Biochemist: The target is an archaeal AsnC/Lrp ligand binding domain-containing transcription regulator: MVNAYSLVSTEPGETSKVYKKIGELKGVKSVEAVAGPYDLIARIEVDSLEKLTRTLFANIRGISGVTNTTTLIVIEIK

The starting binder is a nanobody: QVQLVESGGGLVQAGDSLRLSCAASGLTFSTSVMGWFRQAPGREREFVASIYWNGVYIYGTDSVKGRFAISRDNAKNTMYLQMNSLKPEDTAVYYCAALAWRGPGILTDYWGQGTQVTVSS

How does it sit?

Structural biologist: Numbering each chain sequentially, the binder's CDR3 pairs backbone to backbone with the target's strand at Thr69, Thr71 and Ile73. Its other loops and framework help cover the helical face bearing the target's Thr53, Phe57 and Arg61. All structures and effects here are computed, with no lab measurement behind them. Each round edits the template, the best design so far, and only improvements carry forward.

Biochemist: Say what aspartate in place of the binder's Ile58 does to the interaction.

Structural biologist: It is predicted to tighten it. In CDR2, isoleucine only rests against the target's Arg54, whereas aspartate forms a salt bridge, probably a better use of that positive charge. The template takes Asp58.

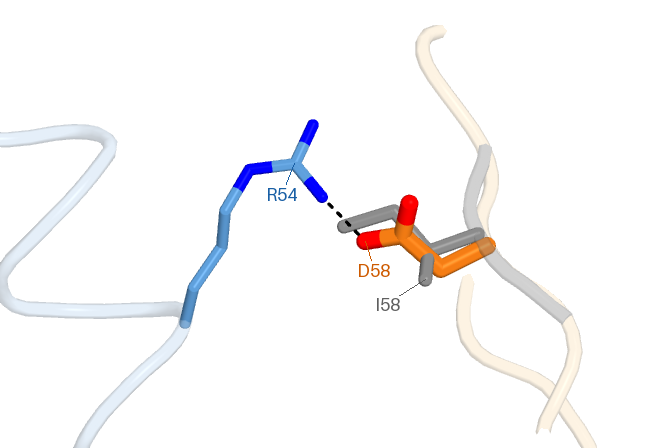
Aspartate in place of Ile58 beside the target's Arg54, with the old side chain gray, the new one orange and target residues blue. Throughout, dashed lines are the polar contacts of just the one model drawn; the text counts only contacts that most of the models share.

Biochemist: Is tyrosine in place of the binder's Asp109 expected to increase affinity?

Structural biologist: No; a large decrease is expected. This CDR3 aspartate forms a salt bridge with the target's Arg61, touches Asn68 and hydrogen-bonds to Thr69. Tyrosine yields no reliable binding arrangement; presumably a bulky, neutral ring cannot sustain that network.

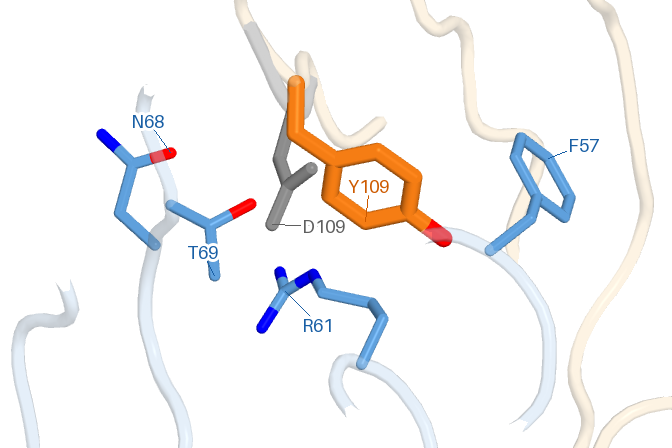
Tyrosine in place of Asp109, with the target's Phe57, Arg61, Asn68 and Thr69.

Biochemist: Does binding get worse or better with leucine in place of Asp109?

Structural biologist: Worse, the prediction says. Leucine keeps the backbone pairing with the target's Thr69 and touches Ile60 and Asn68, but loses the salt bridge and the other hydrogen bonds. Nonpolar contact seems a poor substitute.

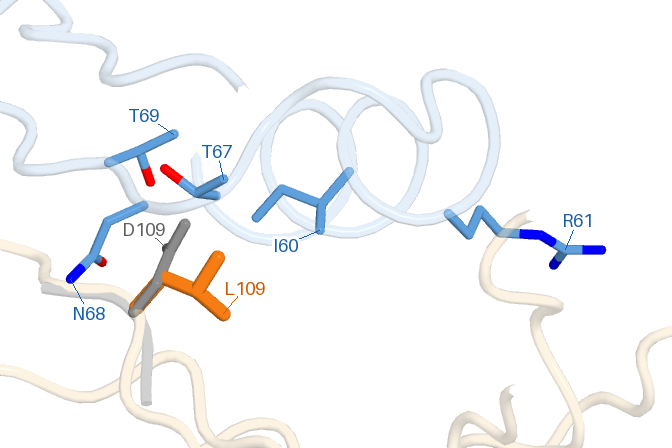
Leucine in place of Asp109, with the target's Ile60, Arg61, Asn68 and Thr69.

Biochemist: Say what threonine in place of Asp109 does.

Structural biologist: It loosens the modelled interaction. Threonine hydrogen-bonds to the target's Asn68 and Thr69 and still touches Arg61, but without a salt bridge. That suggests the negative charge itself matters.

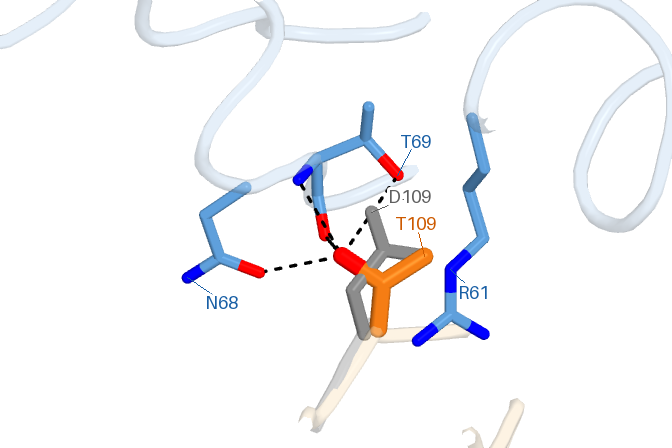
Threonine in place of Asp109, with the target's Arg61, Asn68 and Thr69.

Biochemist: Is methionine in place of the binder's Leu107 expected to raise affinity?

Structural biologist: No; a decrease is expected. Both residues pair through the CDR3 backbone with the target's Thr71, and methionine also reaches Leu52 and Thr53. The added contacts leave the decline unexplained.

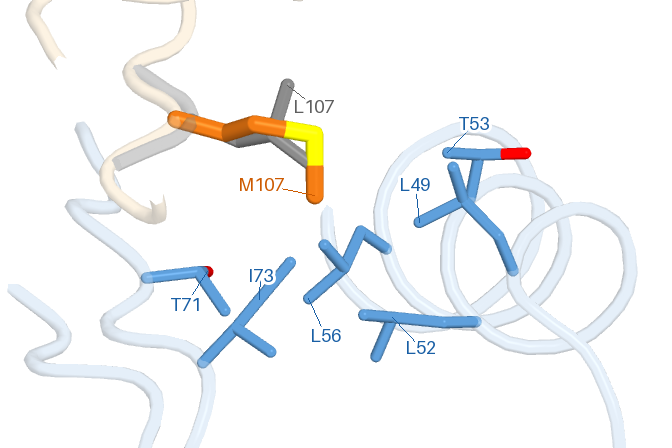
Methionine in place of Leu107, with the target's Leu52, Thr53 and Thr71.

Biochemist: Is binding worse or better with lysine in place of the binder's Gly105 and tyrosine in place of Leu107?

Structural biologist: Much worse, as modelled. Their backbone bonds to the target's Ile73 and Thr71 survive. Lysine adds contact with Ile75, while tyrosine touches Leu56 and hydrogen-bonds to Thr53. However, the binder's framework loses contact with the target's Gly62. Extra bulk may shift the fit, though neither edit can be singled out.

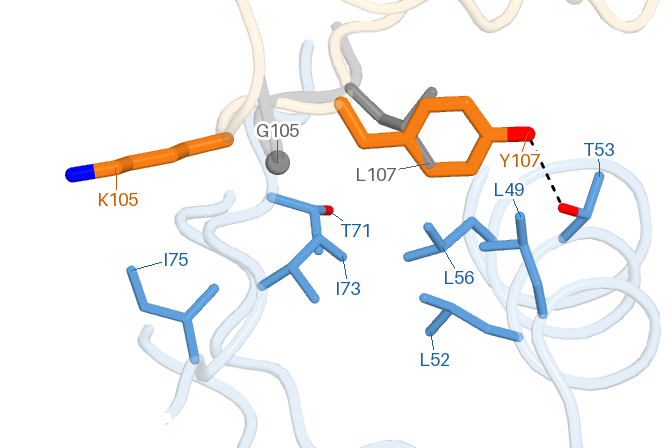
Lysine in place of Gly105 and tyrosine in place of Leu107, with the target's Thr53, Leu56, Thr71, Ile73 and Ile75.

Biochemist: Say what proline in place of the binder's Val33 does.

Structural biologist: Nothing notable; the predicted interaction holds. This CDR1 valine lies against the target's Thr53 and Phe57. Proline keeps only Thr53, while CDR2 gains contacts with Thr53 and Glu50, perhaps compensating. The template keeps valine.

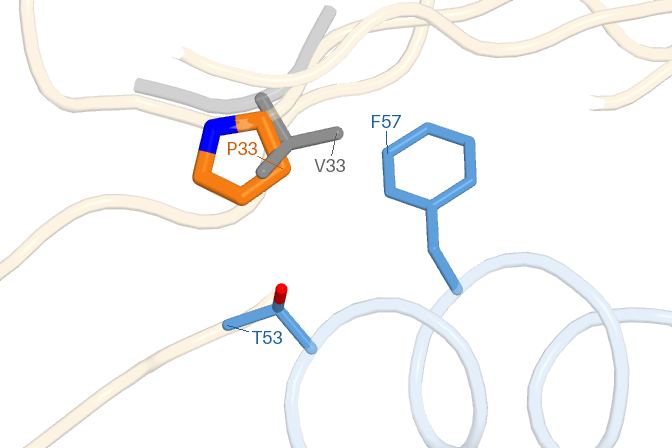
Proline in place of Val33, with the target's Thr53 and Phe57.

Biochemist: Should affinity rise with methionine in place of the binder's Ala97 and histidine in place of Ile106?

Structural biologist: No; a steep fall is expected. In CDR3, methionine adds the target's Arg61 to alanine's contact with Phe57, and histidine adds Thr70 to isoleucine's contact with Leu72. The binder's Arg45 loses its hydrogen bond to the backbone of Arg61 and sits near that like charge. Crowding is plausible, but either edit could be responsible.

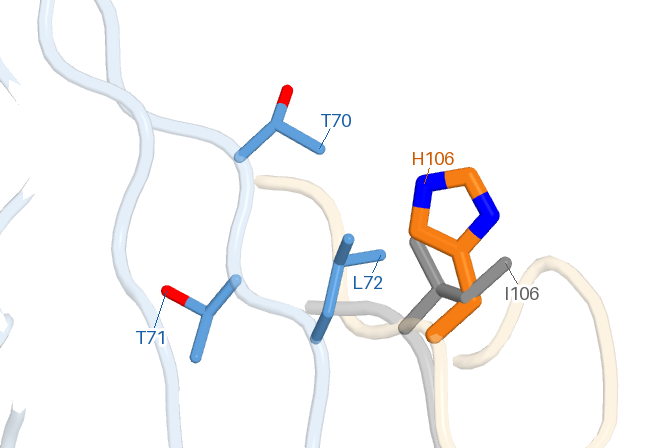
Histidine in place of Ile106, with the target's Thr70, Thr71 and Leu72.

Biochemist: Does alanine in place of the binder's Val33 make binding worse or better?

Structural biologist: Most likely neither, by the prediction. Alanine keeps the target's Phe57 and gives up Thr53, which the binder's Tyr52 picks up. This position seems tolerant of small side chains, and the template stays.

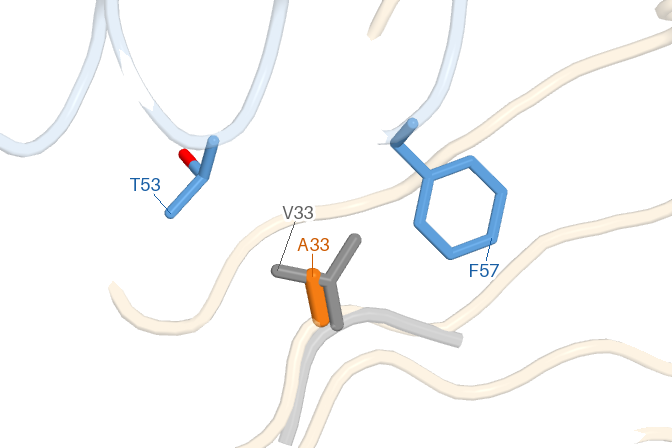
Alanine in place of Val33, with the target's Thr53 and Phe57.

Biochemist: Say what glutamate in place of the binder's Trp53 and threonine in place of Arg102 do together.

Structural biologist: They tighten the predicted interaction. The CDR2 tryptophan lies against the target's Leu49 and Thr53, and the CDR3 arginine only grazes Thr70. Neither replacement makes a lasting contact, although the binder's Tyr52 gains Thr53. The contacts don't explain the gain or apportion credit. Both edits enter the template.

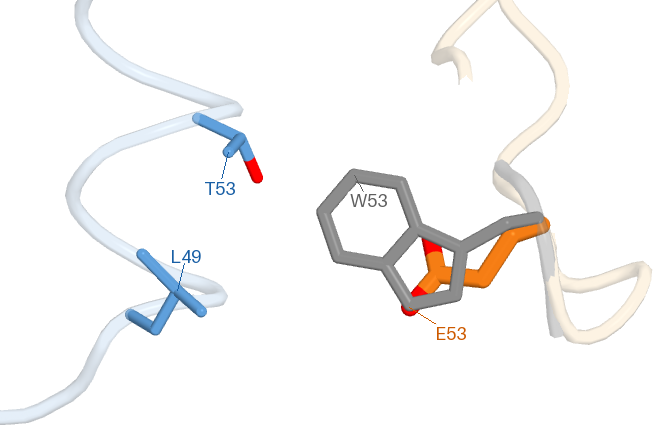
Glutamate in place of Trp53, with the target's Leu49 and Thr53.

Biochemist: Is arginine in place of the binder's Gly55 expected to increase affinity?

Structural biologist: Yes, an increase is expected. Glycine has no steady contact, whereas arginine reaches from CDR2 to form a salt bridge with the target's Glu50. The binder's Tyr57 also settles against the target's Glu50 and Arg54 and hydrogen-bonds to Thr53, largely displacing the binder's Tyr52. Both changes probably help, and Arg55 joins the template.

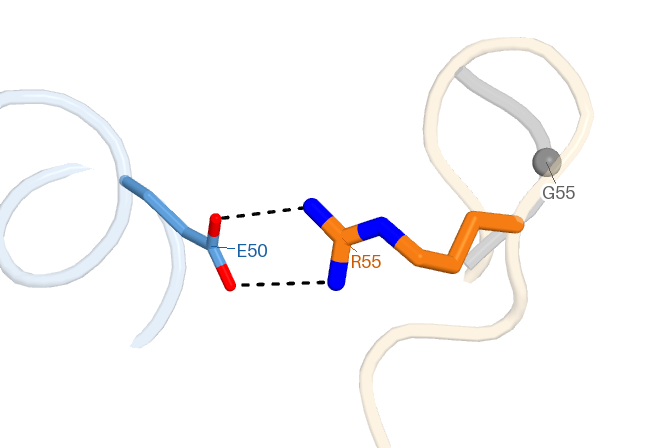
Arginine in place of Gly55, with the target's Glu50.

Biochemist: Is binding worse or better with valine in place of the binder's Ala97 and phenylalanine in place of Leu99?

Structural biologist: Far worse, according to the prediction. Valine, like alanine, touches the target's Phe57. The CDR3 leucine covers Thr53, Leu56 and Phe57, while phenylalanine trades Thr53 for Arg61. Several framework bonds disappear too. The pair may overfill the space around the target's Phe57.

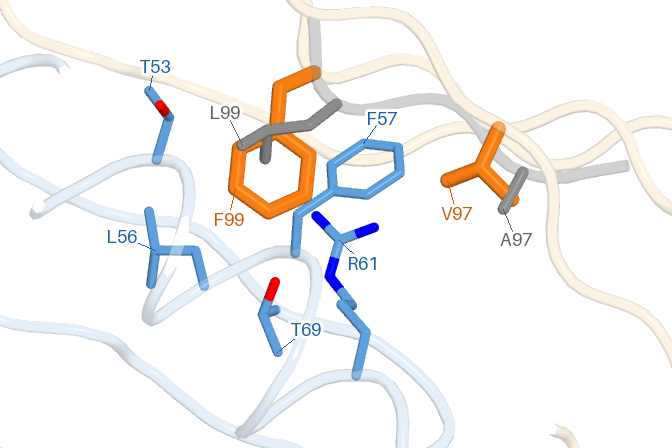
Valine in place of Ala97 and phenylalanine in place of Leu99, with the target's Thr53, Leu56, Phe57 and Arg61.

Biochemist: Say what isoleucine in place of the binder's Asp58 does.

Structural biologist: It loosens the computed interaction. The salt bridge to the target's Arg54 reverts to simple packing, and the binder's Tyr57 loses its hold on the target's Glu50 and Thr53. This reversal supports the value of the charge pair.

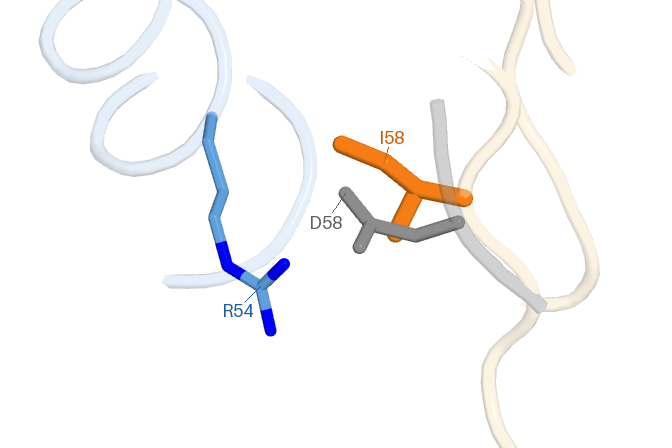
Isoleucine in place of Asp58, with the target's Arg54.

Biochemist: Are aspartate in place of the binder's Leu99 and glutamine in place of Trp101 expected to raise affinity?

Structural biologist: No; a large drop is expected. Aspartate gains a salt bridge with the target's Arg61 and keeps Phe57, but abandons Thr53 and Leu56. Glutamine loses tryptophan's packing against Leu49 and Ile73. Together, the edits apparently sacrifice more hydrophobic contact than one charge pair repays.

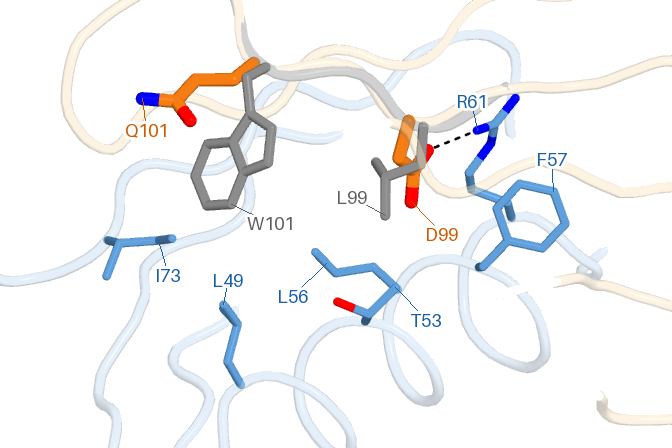
Aspartate in place of Leu99 and glutamine in place of Trp101, with the target's Leu49, Leu56, Phe57, Arg61 and Ile73.

Biochemist: Does binding get worse or better with arginine in place of the binder's Tyr57?

Structural biologist: Worse, most likely, in the model. Tyrosine engages the target's Glu50, Thr53 and Arg54; arginine holds none of them, and the binder's Arg55 loses its salt bridge. The ring may help organize CDR2.

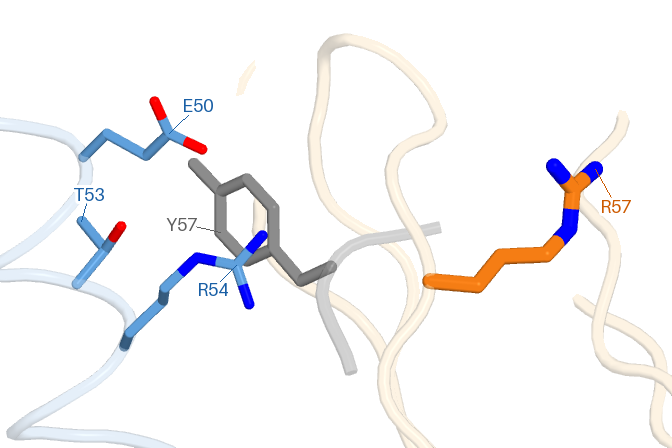
Arginine in place of Tyr57, with the target's Glu50, Thr53 and Arg54.

Biochemist: Say what lysine in place of the binder's Asp109 does.

Structural biologist: It is predicted to loosen the interaction greatly. No dependable arrangement emerges. Lysine puts a positive charge where aspartate pairs with the target's Arg61, so repulsion probably compounds the loss of that bridge.

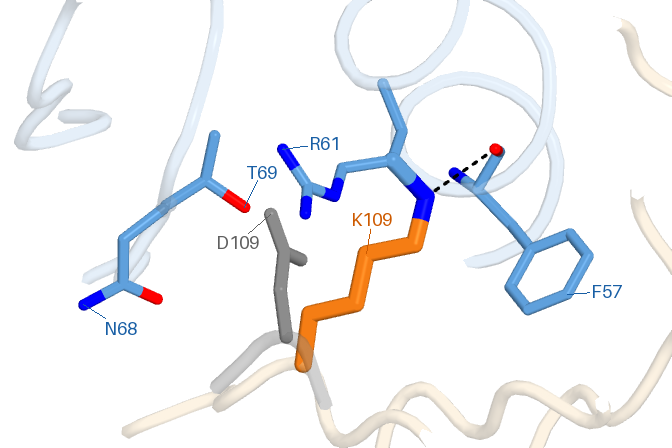
Lysine in place of Asp109, with the target's Phe57, Arg61, Asn68 and Thr69.

Biochemist: Should affinity increase with phenylalanine in place of the binder's Tyr57 and leucine in place of Ile106?

Structural biologist: No; a large decrease is expected. Phenylalanine still lies against the target's Glu50, Thr53 and Arg54, and gains a backbone bond to Arg54, but lacks the hydroxyl for bonding to Thr53. Leucine keeps Leu72 and adds Thr70. The missing hydroxyl may matter, or isoleucine may suit strand pairing better; this round cannot separate them.

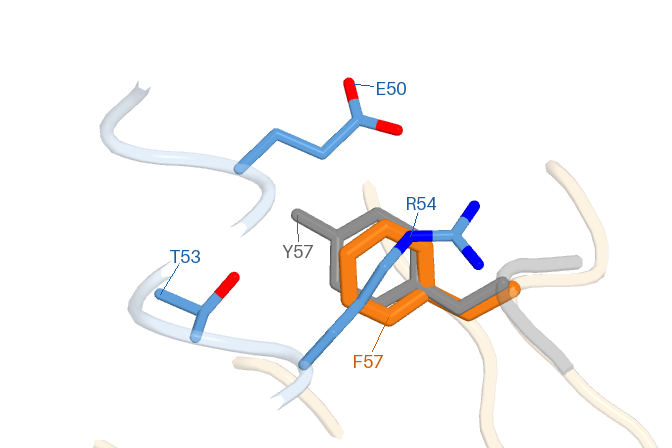
Phenylalanine in place of Tyr57, with the target's Glu50, Thr53 and Arg54.

Biochemist: Is binding worse or better with glycine in place of the binder's Ser50?

Structural biologist: The prediction is worse. Serine touches the target's Phe57 from CDR2, and glycine loses that contact. Removing even this small side chain may leave a gap beside the ring.

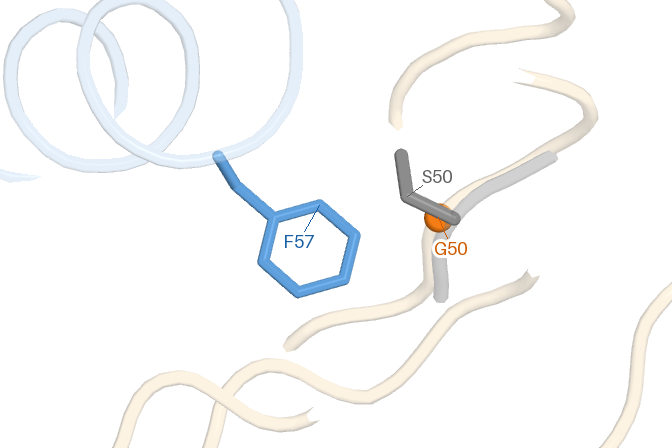
Glycine in place of Ser50, with the target's Phe57.

Biochemist: Say what tyrosine in place of the binder's Ala98 does.

Structural biologist: It loosens the predicted interaction. Both residues hydrogen-bond to the target's Arg61 through the CDR3 backbone, and the ring adds no target contact. The contacts offer no explanation.

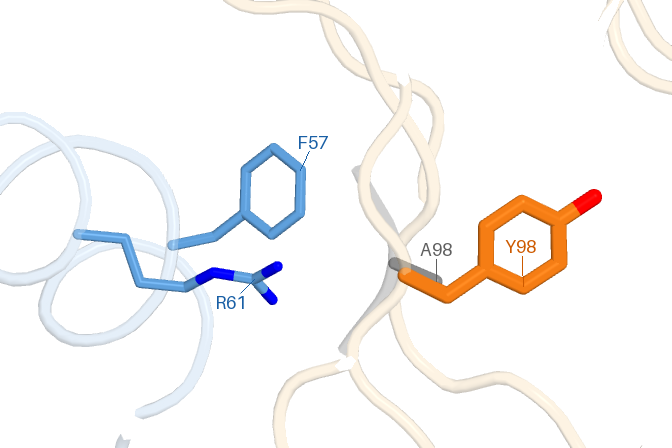
Tyrosine in place of Ala98, with the target's Phe57 and Arg61.

Biochemist: Which design is best overall?

Structural biologist: The template carrying Glu53, Arg55, Asp58 and Thr102. Its predicted binding is far better than the start's, with a confidently modelled interface: QVQLVESGGGLVQAGDSLRLSCAASGLTFSTSVMGWFRQAPGREREFVASIYENRVYDYGTDSVKGRFAISRDNAKNTMYLQMNSLKPEDTAVYYCAALAWTGPGILTDYWGQGTQVTVSS

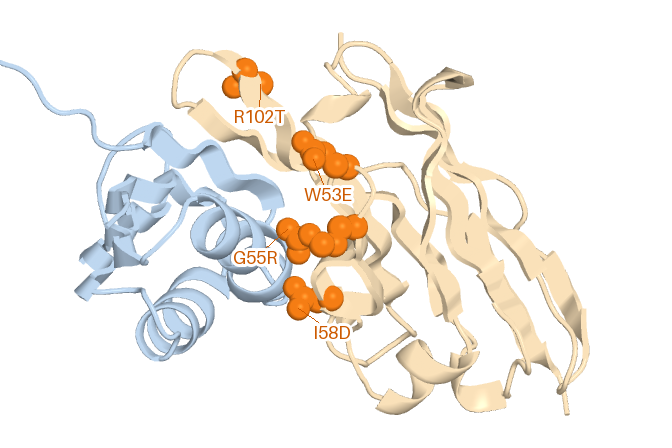
The whole final complex, target pale blue and binder pale orange, with side chains that differ from the start as orange spheres.

Biochemist: What does this target want from a binder?

Structural biologist: The predictions favor complementary charges: the binder's Asp109 against the target's Arg61, Asp58 against Arg54, and Arg55 against Glu50. They favor the binder's Tyr57 across the target's Glu50, Thr53 and Arg54, with CDR3 paired along the target's strand.

Around the target's Phe57, they favor the binder's small Ser50 and Ala97 alongside hydrophobic Leu99, while Trp101 covers the target's Leu49 and Ile73. Support for keeping Ala97, Leu99, Trp101, Gly105 and Ile106 in the binder comes only from paired edits. Its position 33 tolerates valine, alanine or proline.

They disfavor removing the binder's negative charge at 109 or 58, stripping its side chain at 50, making its hydrophobic CDR3 pair polar, and adding bulk along that loop, where extra contacts repeatedly accompany weaker predicted binding.